Tuning a minibinder against a Thermomonospora Lrp/AsnC regulator

The starting design was an 89-residue minibinder that lay along an exposed strand of its target, an Lrp/AsnC family leucine-responsive transcriptional regulator from Thermomonospora. All structures and binding outcomes here were computed, not measured.

Target: MRAQIAVVDPAAAGRPLTMIVTVEIDRRGPQDPAALDRWLAAEPAVQQAWQVAGDADYTLVATARDAAGYRAFLRRLVAENPAVVRCRSGMVLETVKRGLAVPVEDD

Starting binder: NSREALEEIREAIEERRERREEIRDRSALRIDPVEYKGEGGEEAGLEFEYDASAELEEVDEEYEERLEELMEQFGVSREEVEEVEKELQ

The predicted pose of the binder on its target:
Amino acid sequence: MRAQIAVVDPAAAGRPLTMIVTVEIDRRGPQDPAALDRWLAAEPAVQQAWQVAGDADYTLVATARDAAGYRAFLRRLVAENPAVVRCRSGMVLETVKRGLAVPVEDD
Amino acid sequence: NSREALEEIREAIEERRERREEIRDRSALRIDPVEYKGEGGEEAGLEFEYDASAELEEVDEEYEERLEELMEQFGVSREEVEEVEKELQ
């Protein structure tokens, strides 16, 4: 077991807006490839972040109080990370499943 | 001459930098309503988009074309251009 954490409903924590975000970066530039990783890892609005295969380079789950708060987050992401050339995000309309549990297999 | 070549290359590098910076500064964050039909009737979601990729790629393509012309005109190697780029950051 790597950690024990409390799982809180984002809406009850005052962050009812959940966004699914895709990010594309410019991999040809001189930017430090780990800088975005560190920025994402340190950013409270980012609940989850992955580097992914496919057309996008990252997929994120972000939370916010409202659309204005999310807009501010996205502006910071772009302004502070010059490698980012495209971001698209959609509002989660209904949560079908959200959790951290994984099936545990017997030895 | 080599002084003239260096000045032309520096101008191309600075122009690219300026154009890219302008594109990033003016690129708008788009917020579009998306219809969602839930219980109680019409509901709206939101989509956000930032996309500078096509405009930045165009600037970089024009820059490379200009560099190829300058390298041919003045007999300058790609390595020499890269040294100037490092000096200007």

The binder's second strand paired with the target's through backbone hydrogen bonds, from binder L46, F48 and Y50 to target M91, S89 and C87. Binder F48 also nestled against target M19, Y70 and R71. Alongside, the binder's first helix and the following loop met a target helix and the loop at its end.

1. D25A removed a charge from the binder's first helix, where the aspartate had no lasting contact with the target. With this mutation, binding was predicted to be comparable. Alanine made no lasting contact either, which probably explains the indifference, and the starting design stayed.

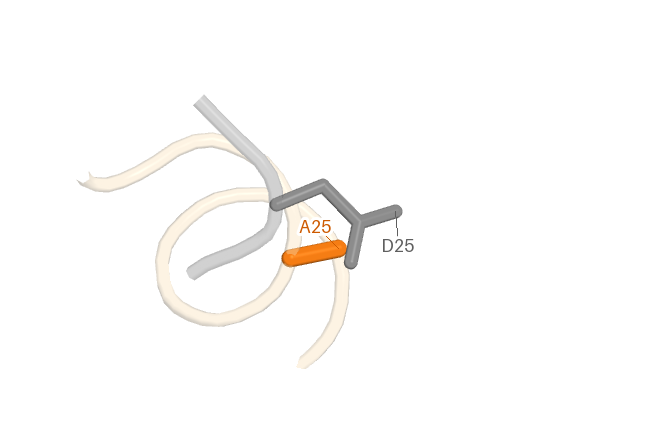
D25A, with no target residue near enough to draw; close-ups show old side chains in gray, new ones in orange and target residues in blue. These views use one predicted model apiece and draw its polar contacts as dashes; the description keeps to bonds found in a majority of the models.

2. Y50N replaced the binder's strand tyrosine, which rested against target V78, V85 and R86. The modelled complex bound far less tightly than the starting design, and no reliable pose emerged. A small polar side chain probably could not cover the valines as the ring had.

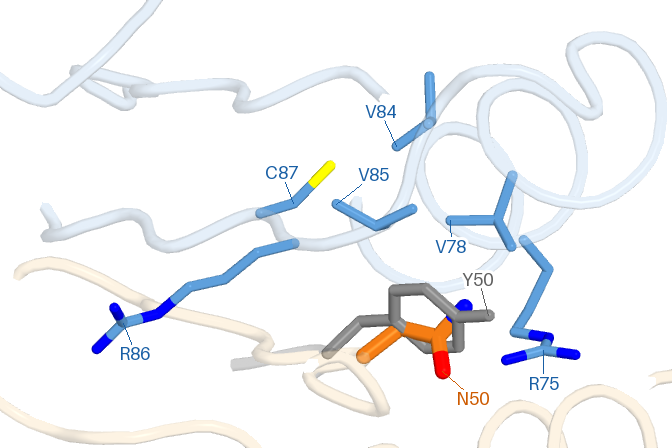
Y50N laid onto the earlier pose, with target V78, V85, R86 and C87.

3. Y50L put leucine on that same valine-lined patch. Predicted binding dropped, and the binder's placement was again uncertain. Hydrophobicity alone seemed insufficient, perhaps because leucine lacks the reach and flat face of an aromatic ring.

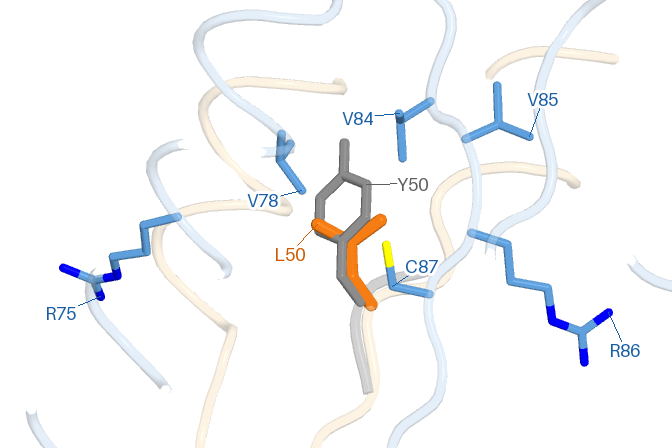
Y50L beside target V78, V85, R86 and C87.

4. D51E lengthened the binder aspartate that formed a salt bridge with target R86. The modelled association seemed to deteriorate, leaving no dependable pose. Since the charge was unchanged, the extra carbon may have misplaced the carboxylate.

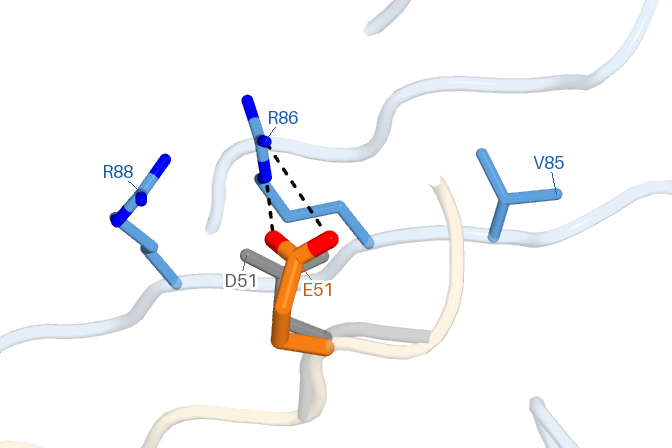
D51E near target V85, R86 and R88.

5. L29I swapped isomers in a binder loop, where leucine leaned on L74 and R75 of the target helix. The predicted outcome was a gain, and this became the best design so far. Isoleucine touched the same residues, so the contacts do not explain why, though its branching may have steadied the loop.

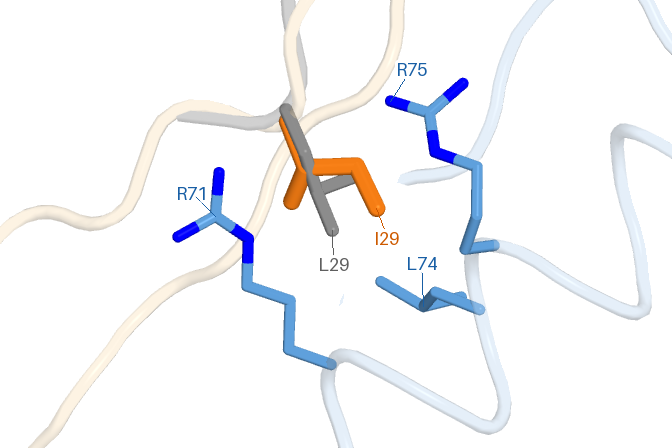
L29I against target R71, L74 and R75.

6. E49Q, A52P and S53D came together. Binder E49 had salt-bridged target R86 and touched R88, while binder A52 and S53 hydrogen-bonded backbone to backbone with target V85. With these mutations, predicted binding was far poorer, and no convincing pose was found. Losing an acid or adding a proline, which has no backbone NH, could each have hurt, but this variant cannot single out a cause.

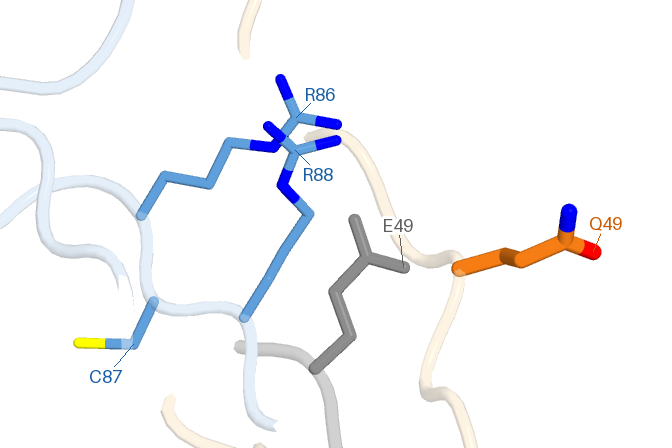
E49Q laid onto the earlier pose, with target R86, C87 and R88.

7. R24M changed an arginine in the binder's first helix that touched target P82 and hydrogen-bonded to the backbone of V78, N81, P82 and V84. The complex was computed to bind less tightly than the best design so far. Methionine kept only the packing against P82, suggesting that the carbonyls around this helix end need a hydrogen-bond donor.

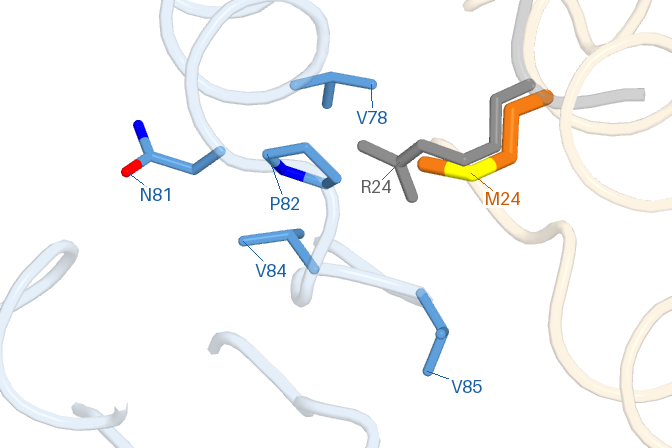
R24M with target V78, N81, P82 and V84.

8. R24K offered those same target backbone groups a lysine. Predicted binding rose, and the mutation was carried forward. Lysine kept the hydrogen bonds, packed against target V78 instead of P82 and added a backbone hydrogen bond to R75, while binder E85 settled against target P30. Its compact charged tip may fit among the carbonyls better than arginine's broad one.

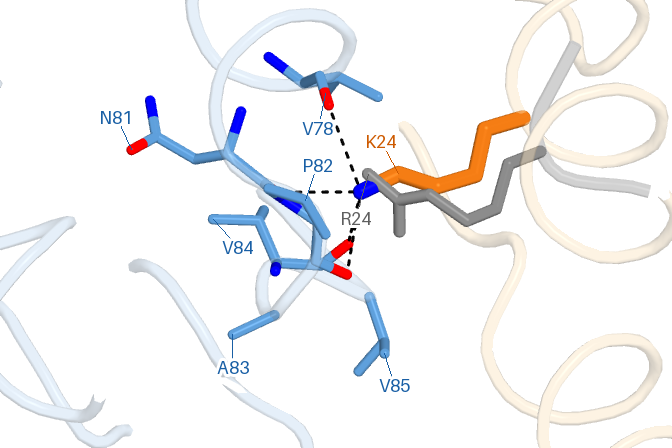
R24K with target V78, N81, P82 and V84.

9. D60F replaced an aspartate in the binder's second helix that sat near the like-charged target D26. The modelled association seemed to hold, and the mutation was not kept. Phenylalanine lay against target R28, and binder E57 gained a salt bridge to that arginine. Apparently neither these contacts nor the relieved repulsion counted for much.

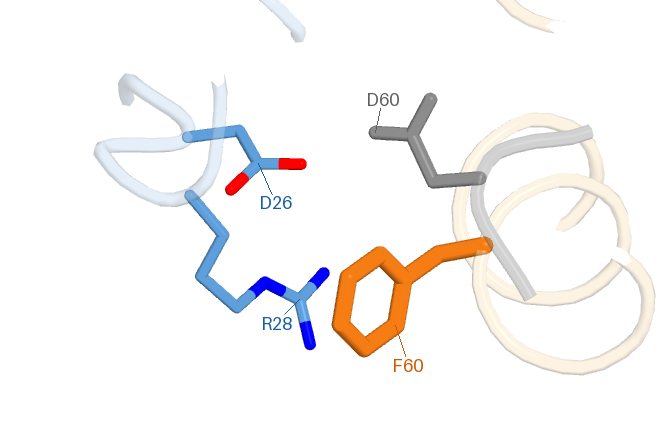
D60F near target D26 and R28.

10. E49K reversed the charge of the binder strand glutamate, which by then paired with target R88. The predicted outcome was a large loss, with no trustworthy pose. Lysine was probably repelled by the arginines on this target strand.

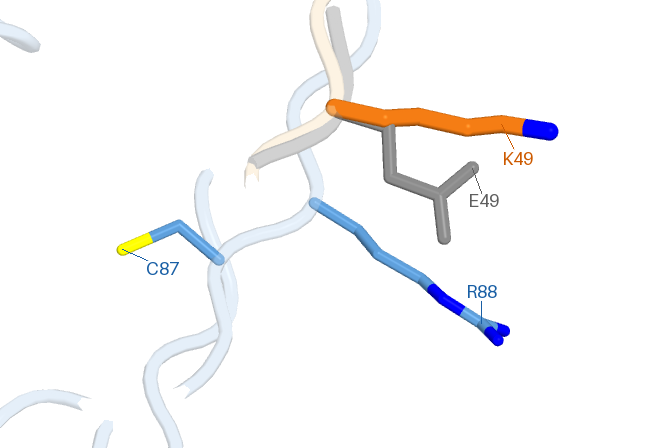
E49K beside target C87 and R88.

11. Q89R altered the binder's last residue, which hydrogen-bonded to the backbone of target P30. With arginine there, binding was expected to be comparable, so glutamine stayed. Arginine added a hydrogen bond to target Q31 and lay along P30, Q31 and D32, but contacts from a presumably mobile chain end may be worth little.

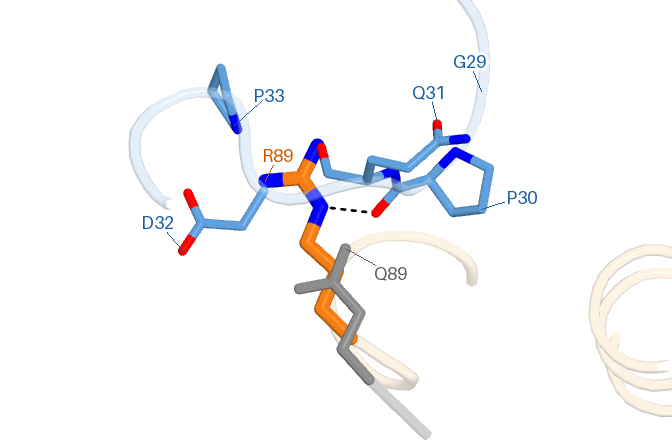
Q89R along target P30, Q31 and D32.

12. R20K changed the first-helix arginine that linked the binder to target D26 by a salt bridge and to the P82 backbone by a hydrogen bond. The modelled complex bound less tightly than the best design so far. Lysine kept D26 but lost P82, and binder K24 let go of target V78 and N81. New contacts from binder Y50 to target R86 and binder D60 to target R28 evidently did not compensate. Arginine's wider head may be needed to hold both partners.

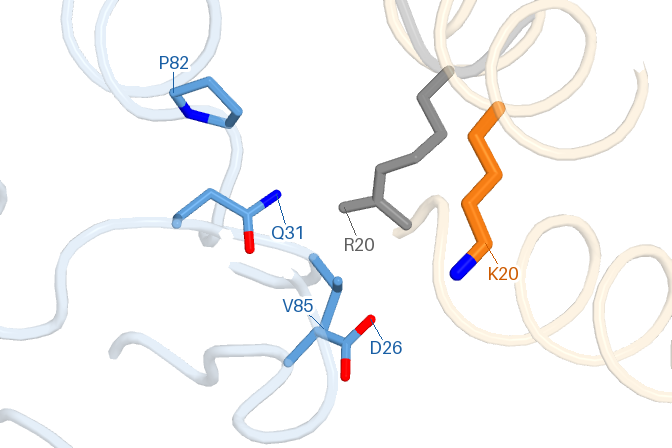
R20K with target D26, Q31, P82 and V85.

13. K24F put a ring in place of the binder lysine that bonded to the backbone at the target helix's end. Predicted binding dropped sharply, and the pose became unreliable. Like methionine, phenylalanine has no side-chain donor for the carbonyls, and its rigid bulk may also have crowded them.

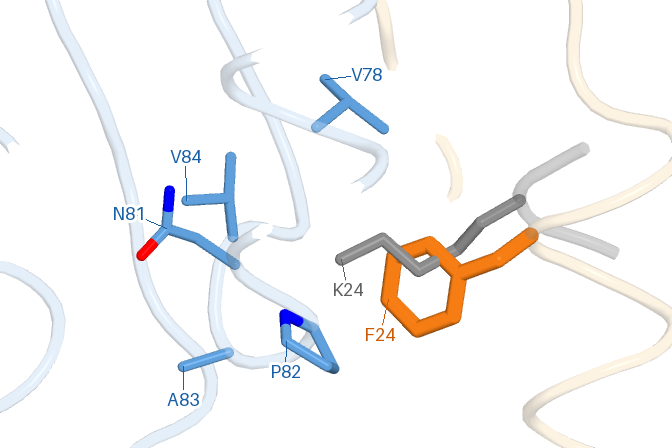
K24F with target V78, N81, P82 and V84.

14. E47I changed a binder strand glutamate that only grazed target S89. The computed association seemed to hold, and the best design so far stood. Isoleucine packed against target R88, apparently too marginal a contact to matter.

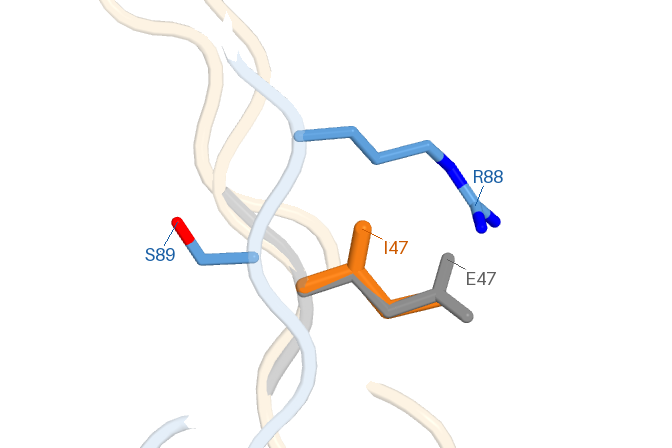
E47I near target R88 and S89.

15. E49K, Y50M and D51E changed the binder's strand together, where E49 paired with target R88, Y50 covered V78 and V85, and D51 paired with R86. The predicted outcome was a heavy loss, without a credible pose. E49K and D51E had each done harm alone, so methionine's own effect is unknown.

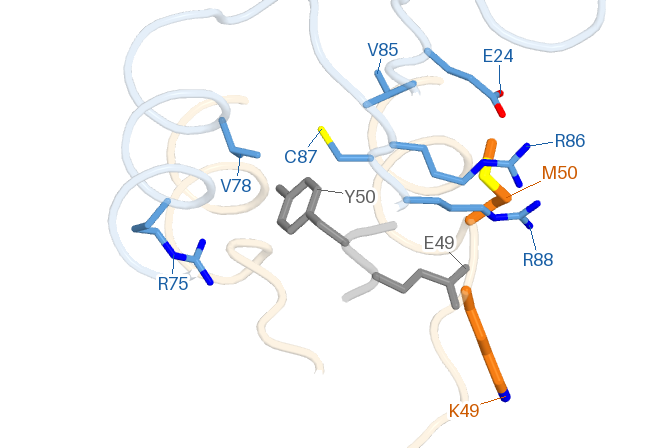
Y50M and E49K laid onto the earlier pose, with target V78, V85, R86 and R88.

16. Y36M replaced a binder loop tyrosine that rested on target L93. With this mutation, predicted binding was comparable, and it was not adopted. Methionine still touched L93, although binder F48 lost contact with target R71. The ring seemed dispensable here.

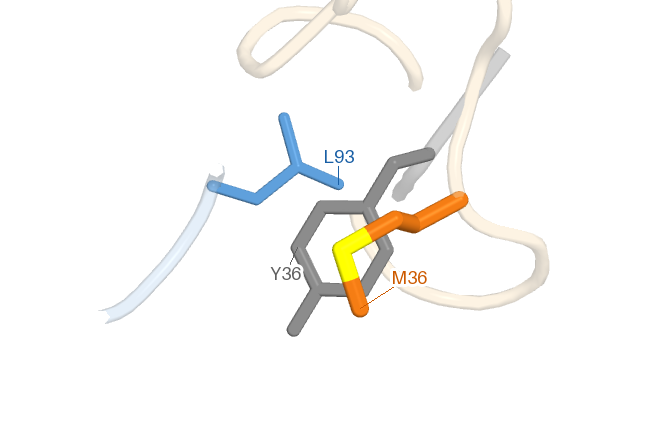
Y36M beside target L93.

17. Y36K, E47I and Y50W were combined, at binder positions that respectively touched target L93, brushed S89, and covered V78 and V85. The complex was predicted to bind more tightly than the best design so far, and all three were kept. K36 had no lasting contact, and I47 only skimmed S89. W50 retained the backbone pairing with C87 and spread across V78, V84, V85 and R86. The larger ring is a plausible contributor, but neither Y50W nor Y36K was tried alone, so the gain belongs to the set.

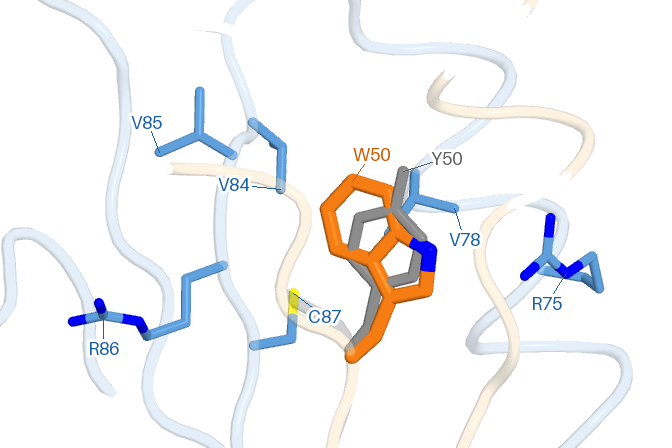
Y50W with target V78, V84, V85, R86 and C87.

That last variant, carrying R24K, L29I, Y36K, E47I and Y50W, was the best overall. It had a confidently modelled interface and was predicted to bind far better than the start.

Final binder: NSREALEEIREAIEERRERREEIKDRSAIRIDPVEKKGEGGEEAGLIFEWDASAELEEVDEEYEERLEELMEQFGVSREEVEEVEKELQ

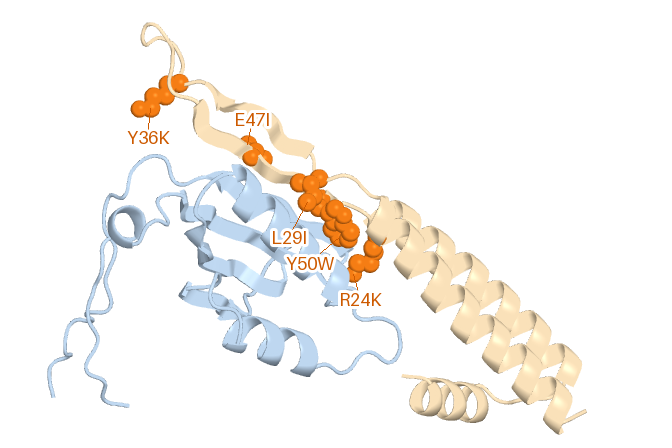
The final complex, with the target in pale blue, the binder in pale orange and side chains that differ from the start as orange spheres.

For this target, the predictions favor a binder strand paired along target V85 to M91, with a large aromatic at binder position 50 over the valines. Binder F48 also sat in the interface from start to finish, though it was never varied. Facing the target's strand arginines, they favor aspartate at binder 51 and glutamate over lysine at 49, although E49 made no clear contact in the final model. Elsewhere on the binder, they favor lysine at 24 for the carbonyls at the target helix's end, arginine at 20 to span target D26 and P82, and isoleucine at 29 against target L74 and R75.

They argue against asparagine or leucine at binder 50, nonpolar residues at 24, a positive charge at 49, a longer acid at 51 and lysine at 20. Single mutations at binder 25, 36, 47, 60 and 89 left predicted binding about level, even when they added contacts.